# Mutating a nanobody against a monooxygenase

The target was a monooxygenase from a bacterium of the FCB group, or possibly one domain of it. Its site comprised a helical stretch, the following loop and a short strand.

Target sequence: MQAQLITYQLKDISQAEYLKQMVEPDAPIIAKVQGLISKTWLTDVAKNTFGGFYLWENKAAMDNFMHSDLVKAVVSRPYVTNVSSVDFEVNERASQITRGIPLMSSAANA

Starting nanobody: QVQLQESGGGLVQAGGSLRLSCAASGSISSVKYVGWYRQAPGKQREFVAISIGTSTTYAGSVKGRFTISRDNAKNTVYLQMNSLEPEDTAVYYCNVWLGGVDYWGQGTQVTVSA

Predicted starting complex, target first:
Amino acid sequence: MQAQLITYQLKDISQAEYLKQMVEPDAPIIAKVQGLISKTWLTDVAKNTFGGFYLWENKAAMDNFMHSDLVKAVVSRPYVTNVSSVDFEVNERASQITRGIPLMSSAANA
Amino acid sequence: QVQLQESGGGLVQAGGSLRLSCAASGSISSVKYVGWYRQAPGKQREFVAISIGTSTTYAGSVKGRFTISRDNAKNTVYLQMNSLEPEDTAVYYCNVWLGGVDYWGQGTQVTVSA
């Protein structure tokens, strides 16, 4: 399991337009990315810093996302600047104790 | 349209180092996505390293040994390869995403002997 923090800054776009042009259309697309467990969308208007915290099934799924046409298109948008990505292996046992991993009950509901 | 030309490949013994260069014929100063990929004989091309803005990401097999960098003033992308192993033997390709299209170099051969 791999965790990832992606951050970026915005230029020449309002918060309303950012939500309409990026967040709202991209969220349902990202939800379908293979091997994504979850994405928490992050906002700090005061620091002009936005992004997401991702949990991936494995590093290969994260790597496939990072070199996908989706990521290439997102980072090339004119209002997206200063993209940063850091990633970590997840201590799964400790993270489960603190409820840091979404419950994997979807297989029981299939 | 951009043309990419890799250089710096060759034969090296295991544990050695190489630095690959990728020169662009056109401006890449506005390009936010550059990468290195490799293809070993009989295998599919695989991801090695990418640079997105100021951030870099590496395949698990090369993390800690390889470093991607770029010099926008020289329109050049680099791959520093340290602690090379025979499994790193492949043709290495430079990649740039521009205008909705992937551009690829012709590749440079890296051969790592035991």

Both chains are numbered sequentially, without an antibody numbering scheme. All structures and binding effects came from computation rather than experiment. Each design was made from, and compared with, the best one so far, called the parent. Mutations always refer to the nanobody.

## CDR1 and its neighbors

The first design combined K32D and Y58E. In CDR1, K32 had hydrogen-bonded to the backbone of target V75, R77 and V80, while the backbone of Y58 in CDR2 bonded to target K59. Predicted binding was impaired, and the parent stayed. No reliable binding pose emerged. Aspartate cannot donate hydrogen bonds to backbone carbonyls as lysine can, though either mutation could have been responsible.

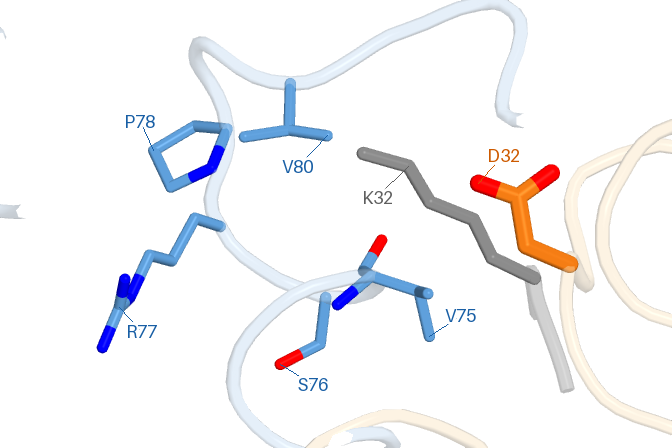
K32D beside target V75, R77 and V80, with the old side chain gray, the new one orange and target residues blue. These views use one predicted model apiece and draw its polar contacts as dashes; some don't hold up in repeat predictions, and the text doesn't count them.

Y33F removed the hydroxyl from a ring that lay against target H67 and K72. This variant was predicted to bind more avidly and became the parent. F33 kept both contacts, and the nanobody's K32 gained packing against target V75. The ring probably did the useful work, with the hydroxyl adding a cost on burial.

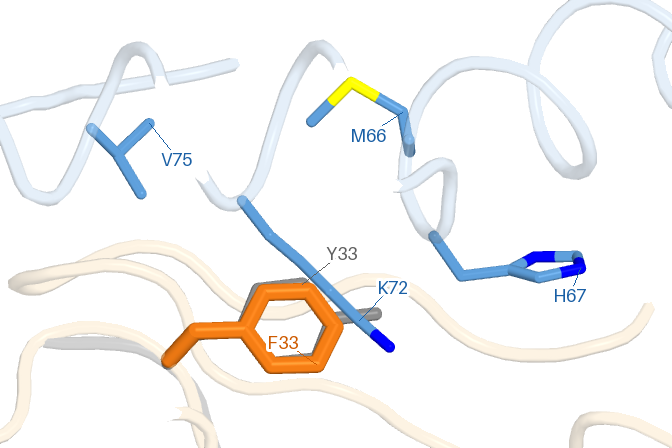
Y33F with target M66, H67, K72 and V75.

Next came K32V with T54L. K32 had made its backbone bonds and rested on target V75, and T54 had bonded to the backbone of target V83. The modelled association was on par with the parent, which was retained. V32 kept only the V75 packing, while L54 leaned on target N82 and made a backbone-to-backbone bond with V83. The new packing may have offset the lost lysine bonds.

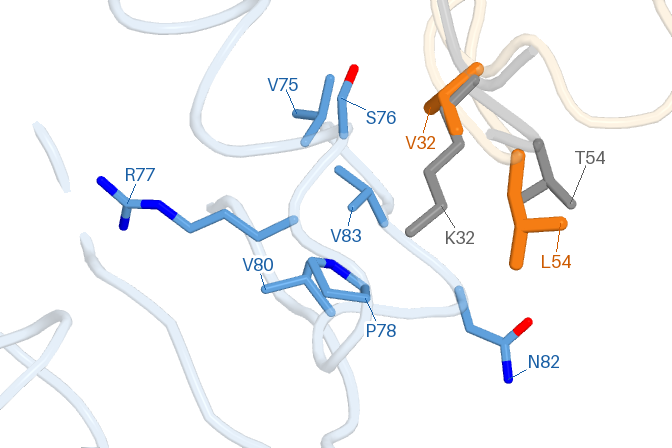
K32V and T54L with target V75, R77, V80, N82 and V83.

## CDR2 along the helix and strand

T57A shortened a residue that only grazed target D63 and M66. The calculation placed it far below the parent, with no dependable pose. Such faint contacts did not explain the loss, though threonine may have supported the local backbone shape.

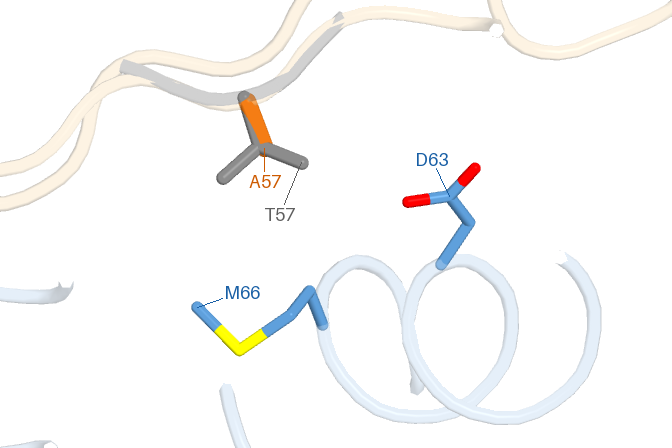
T57A overlaid on the parent's pose, near target D63 and M66.

A59W enlarged an alanine at the fringe of target K59 and D63. Binding was predicted to be severely impaired, and the variant found no convincing placement. There was probably too little room for an indole.

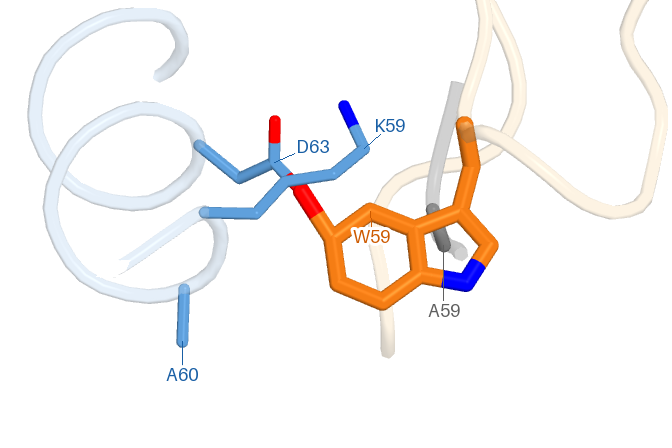
A59W with target K59, A60 and D63.

T54A altered the threonine bonded to the backbone of target V83. The variant was expected to bind about as well as the parent and was not adopted. A54 hardly reached V83, suggesting that the bond contributed little.

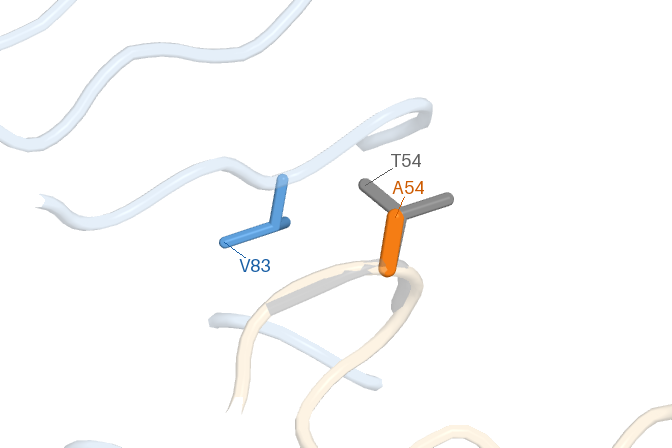
T54A beside target V83.

I52V trimmed one carbon from a side chain nestled against target V75 and V83. The computed association was strongly disfavored, and no trustworthy pose was found. Valine may have been too short to span these two hydrophobic residues.

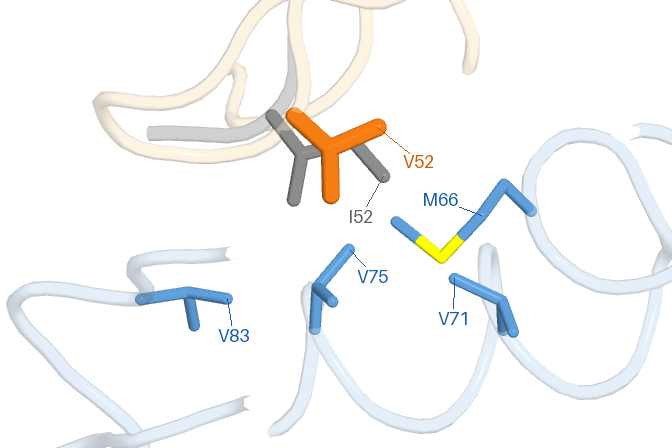
I52V with target M66, V71, V75 and V83.

S55F was paired with N95D. S55 had sat against target S84 and S85, bonding to the S85 backbone, and N95 in CDR3 had just brushed target K72. The prediction put this design above the parent, and both mutations were carried forward. F55 packed against target M66 and S85, and D95 formed a salt bridge with K72. Elsewhere, K32 gained contact with target S76, I50 lost a contact with target H67, and T54 lost its hydrogen bond. Added nonpolar burial and charge pairing were both plausible causes, but their shares could not be separated.

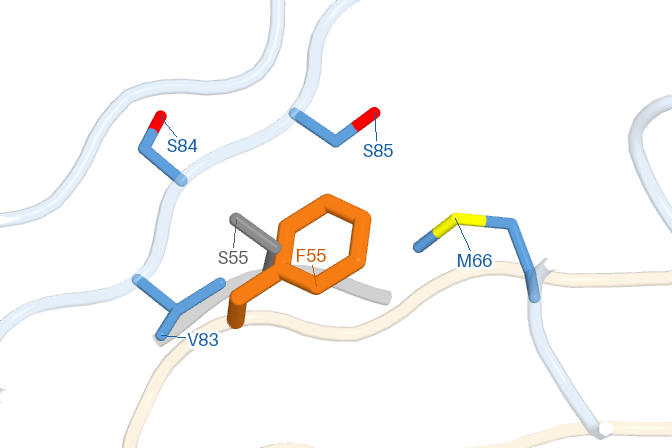
S55F with target M66, V83, S84 and S85.

I52R put a long, charged side chain in place of the isoleucine on target V75 and V83. Modelled binding was greatly weakened, with no credible pose. These valines offered nothing to compensate for burying a charge.

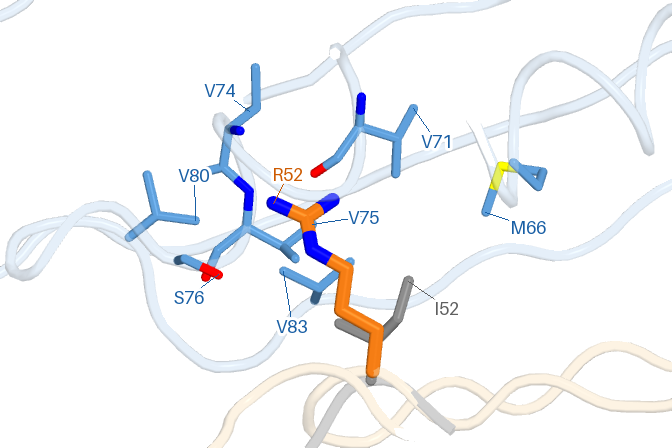
I52R overlaid on the parent's pose, among target M66, V71, V75 and V83.

I50F introduced a ring where isoleucine had packed against target M66. The variant was predicted to bind far less avidly and could not be placed reliably. The rigid, larger side chain probably crowded the helix.

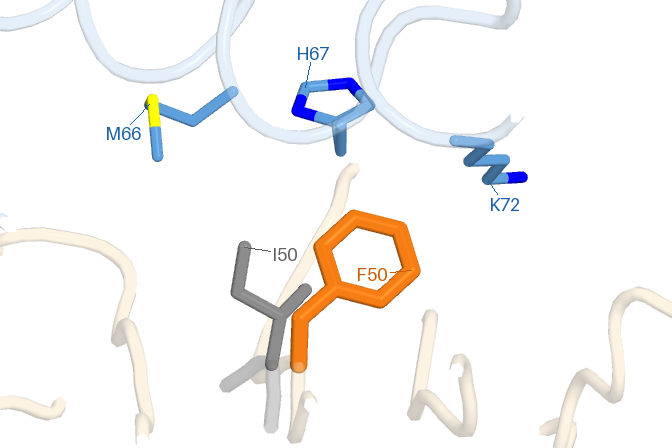
I50F with target M66, H67 and K72.

I52L moved the branch point of the side chain touching target V75 and V83. Its predicted association was heavily disfavored. L52 still met V75 but lost V83. Together with the valine and arginine results, this suggested that the spot required isoleucine's shape as well as its hydrophobicity.

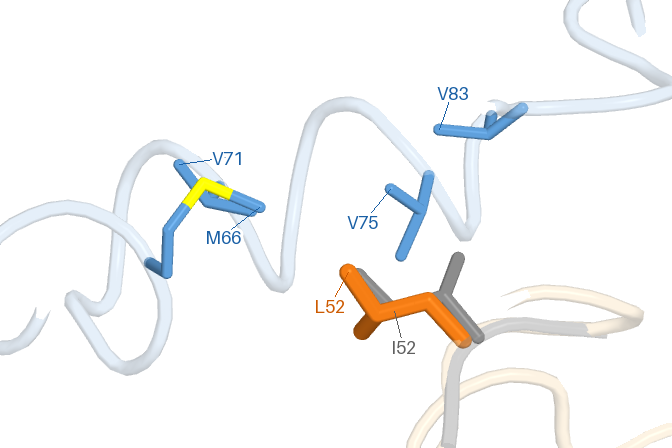
I52L with target M66, V71, V75 and V83.

## Around target K72

One design joined K32W to D102Q. K32 had lain against target V75 and S76 and bonded to the backbone of R77 and V80. D102 in CDR3 had formed a salt bridge with target K72 while sitting near the like-charged D69. The calculation ranked the pair far below the parent and gave no reliable pose. Bulk at position 32, the missing salt bridge, or both could have outweighed any relief of charge repulsion.

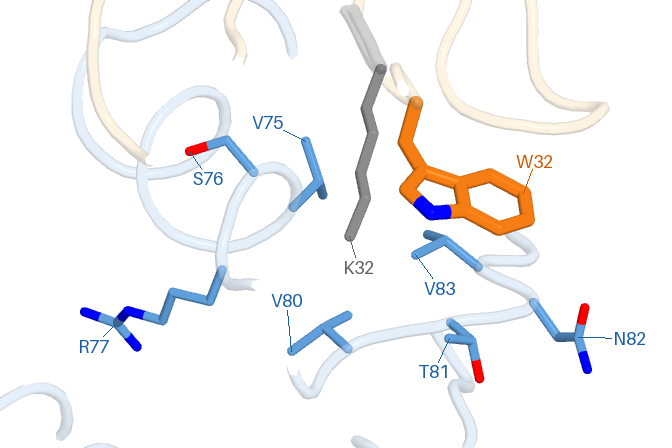
K32W with target V75, S76, R77 and V80.

D95V replaced the other aspartate paired with target K72. Predicted binding was badly impaired, and no convincing complex formed. Valine removed the salt bridge and, unlike the original asparagine, offered the lysine no polar partner at all.

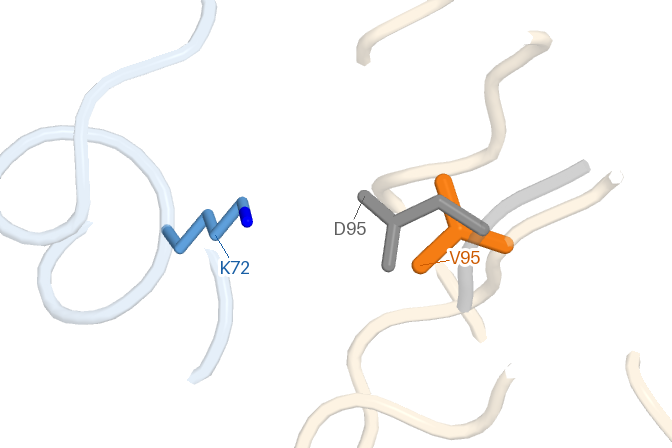
D95V beside target K72.

Y58W and D95E were tried together. Y58 had by now only skimmed target K59, and D95 bridged to target K72. The variant was expected to bind less avidly, so the parent stayed. W58 remained marginal and E95 kept the salt bridge, but F55 lost contact with target M66. Either larger side chain might have shifted the fit.

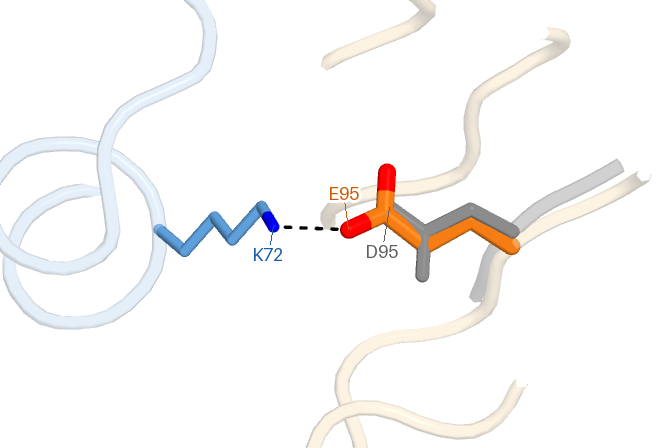
D95E beside target K72.

## Around target M66 and H67

F55E exchanged the ring on target M66 and S85 for a carboxylate. The modelled association was strongly disfavored, without a dependable pose. Uncharged serine had been tolerated here, so a charge beside methionine probably mattered beyond the loss of the ring.

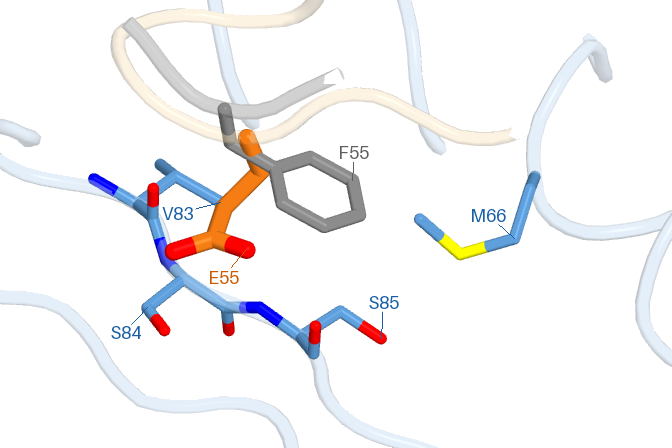
F55E overlaid on the parent's pose, near target M66, V83, S84 and S85.

T57Y changed a residue that had no persistent contact with the target in this parent. The prediction ranked it higher, and it became the new parent. Y57 packed against target M62, D63 and M66 and hydrogen-bonded to D63. F33 gained contact with target V75, while F55 gave up M66. Tyrosine apparently reached a surface that threonine and alanine could not cover, suiting both the methionines and the aspartate.

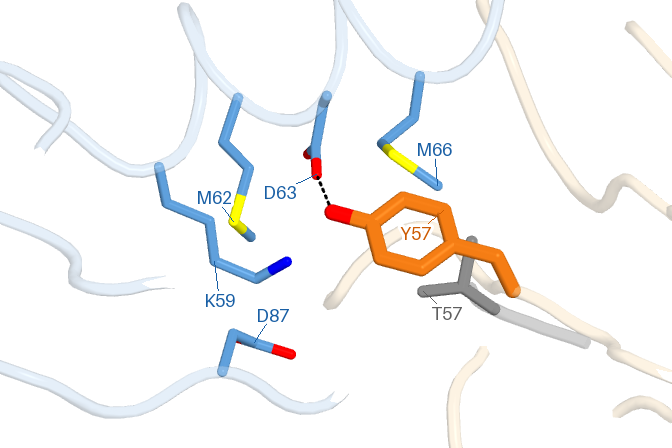
T57Y with target K59, M62, D63, M66 and D87.

I50L reshaped the side chain resting on target M66. Computed binding was preserved, and the parent was kept. L50 touched both M66 and H67, but the extra contact brought no clear benefit. This position seemed to accept either aliphatic isomer, though not phenylalanine.

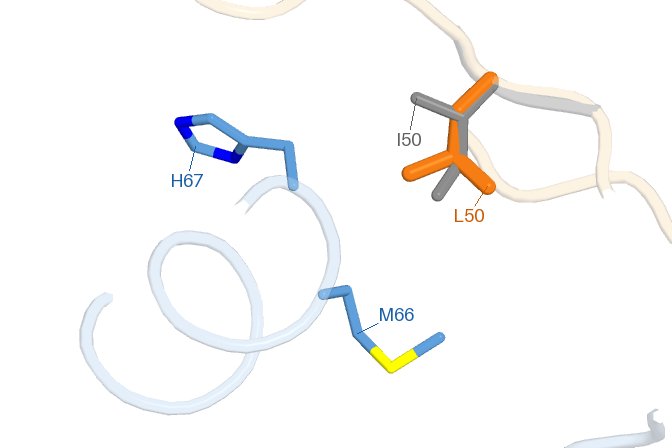
I50L with target M66 and H67.

F33R was combined with F55T. F33 had covered target H67, K72 and V75, and F55 now lay along target V83, S84 and S85. The variant was predicted to bind far less avidly and had no credible pose. Two aromatic surfaces vanished at once, and arginine may also have repelled K72, so neither mutation could be singled out.

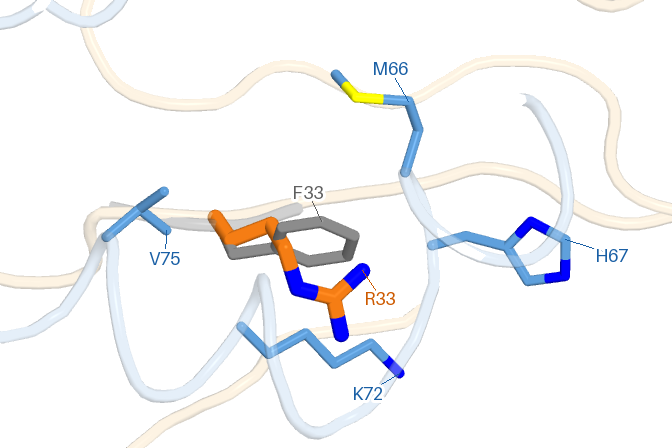
F33R overlaid on the parent's pose, near target M66, H67, K72 and V75.

## The whole interface

The best design carried Y33F, S55F, T57Y and N95D. It was predicted to bind far better than the starting nanobody, with a confidently modelled interface.

Final sequence: QVQLQESGGGLVQAGGSLRLSCAASGSISSVKFVGWYRQAPGKQREFVAISIGTFTYYAGSVKGRFTISRDNAKNTVYLQMNSLEPEDTAVYYCDVWLGGVDYWGQGTQVTVSA

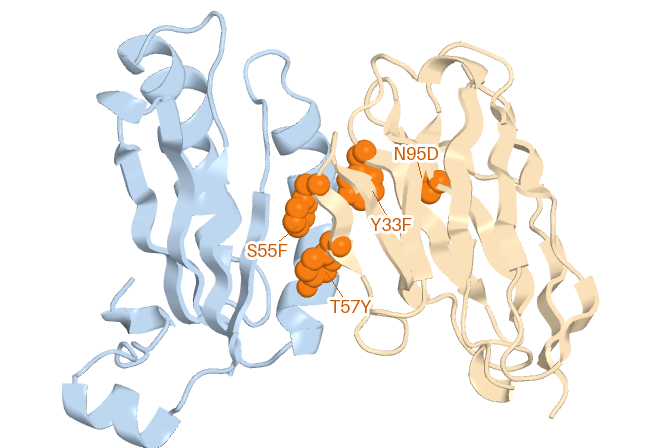
The final complex, with the target pale blue, the nanobody pale orange and side chains that differ from the start as orange spheres.

The predictions favored a hydrophobic center built on the nanobody's I52, fitted against target V75 and V83, with isoleucine or leucine at position 50 on target M66. Around it they favored aromatic rings: F33 on target H67, K72 and V75, Y57 on target M62, D63 and M66, and F55 along the strand, although F55 was introduced only together with D95. The unmutated Y37, F47 and W97 added packing along the helical stretch.

Among polar contacts, the preferred design flanked target K72 with two aspartates, D95 and D102, and used K32 to bond to the target loop's backbone. Position 54 was permissive, and valine at 32 was tolerated alongside L54. The predictions argued against replacing I52, even conservatively, and against phenylalanine at 50, tryptophan at 59, alanine at 57, glutamate at 55 and valine at 95.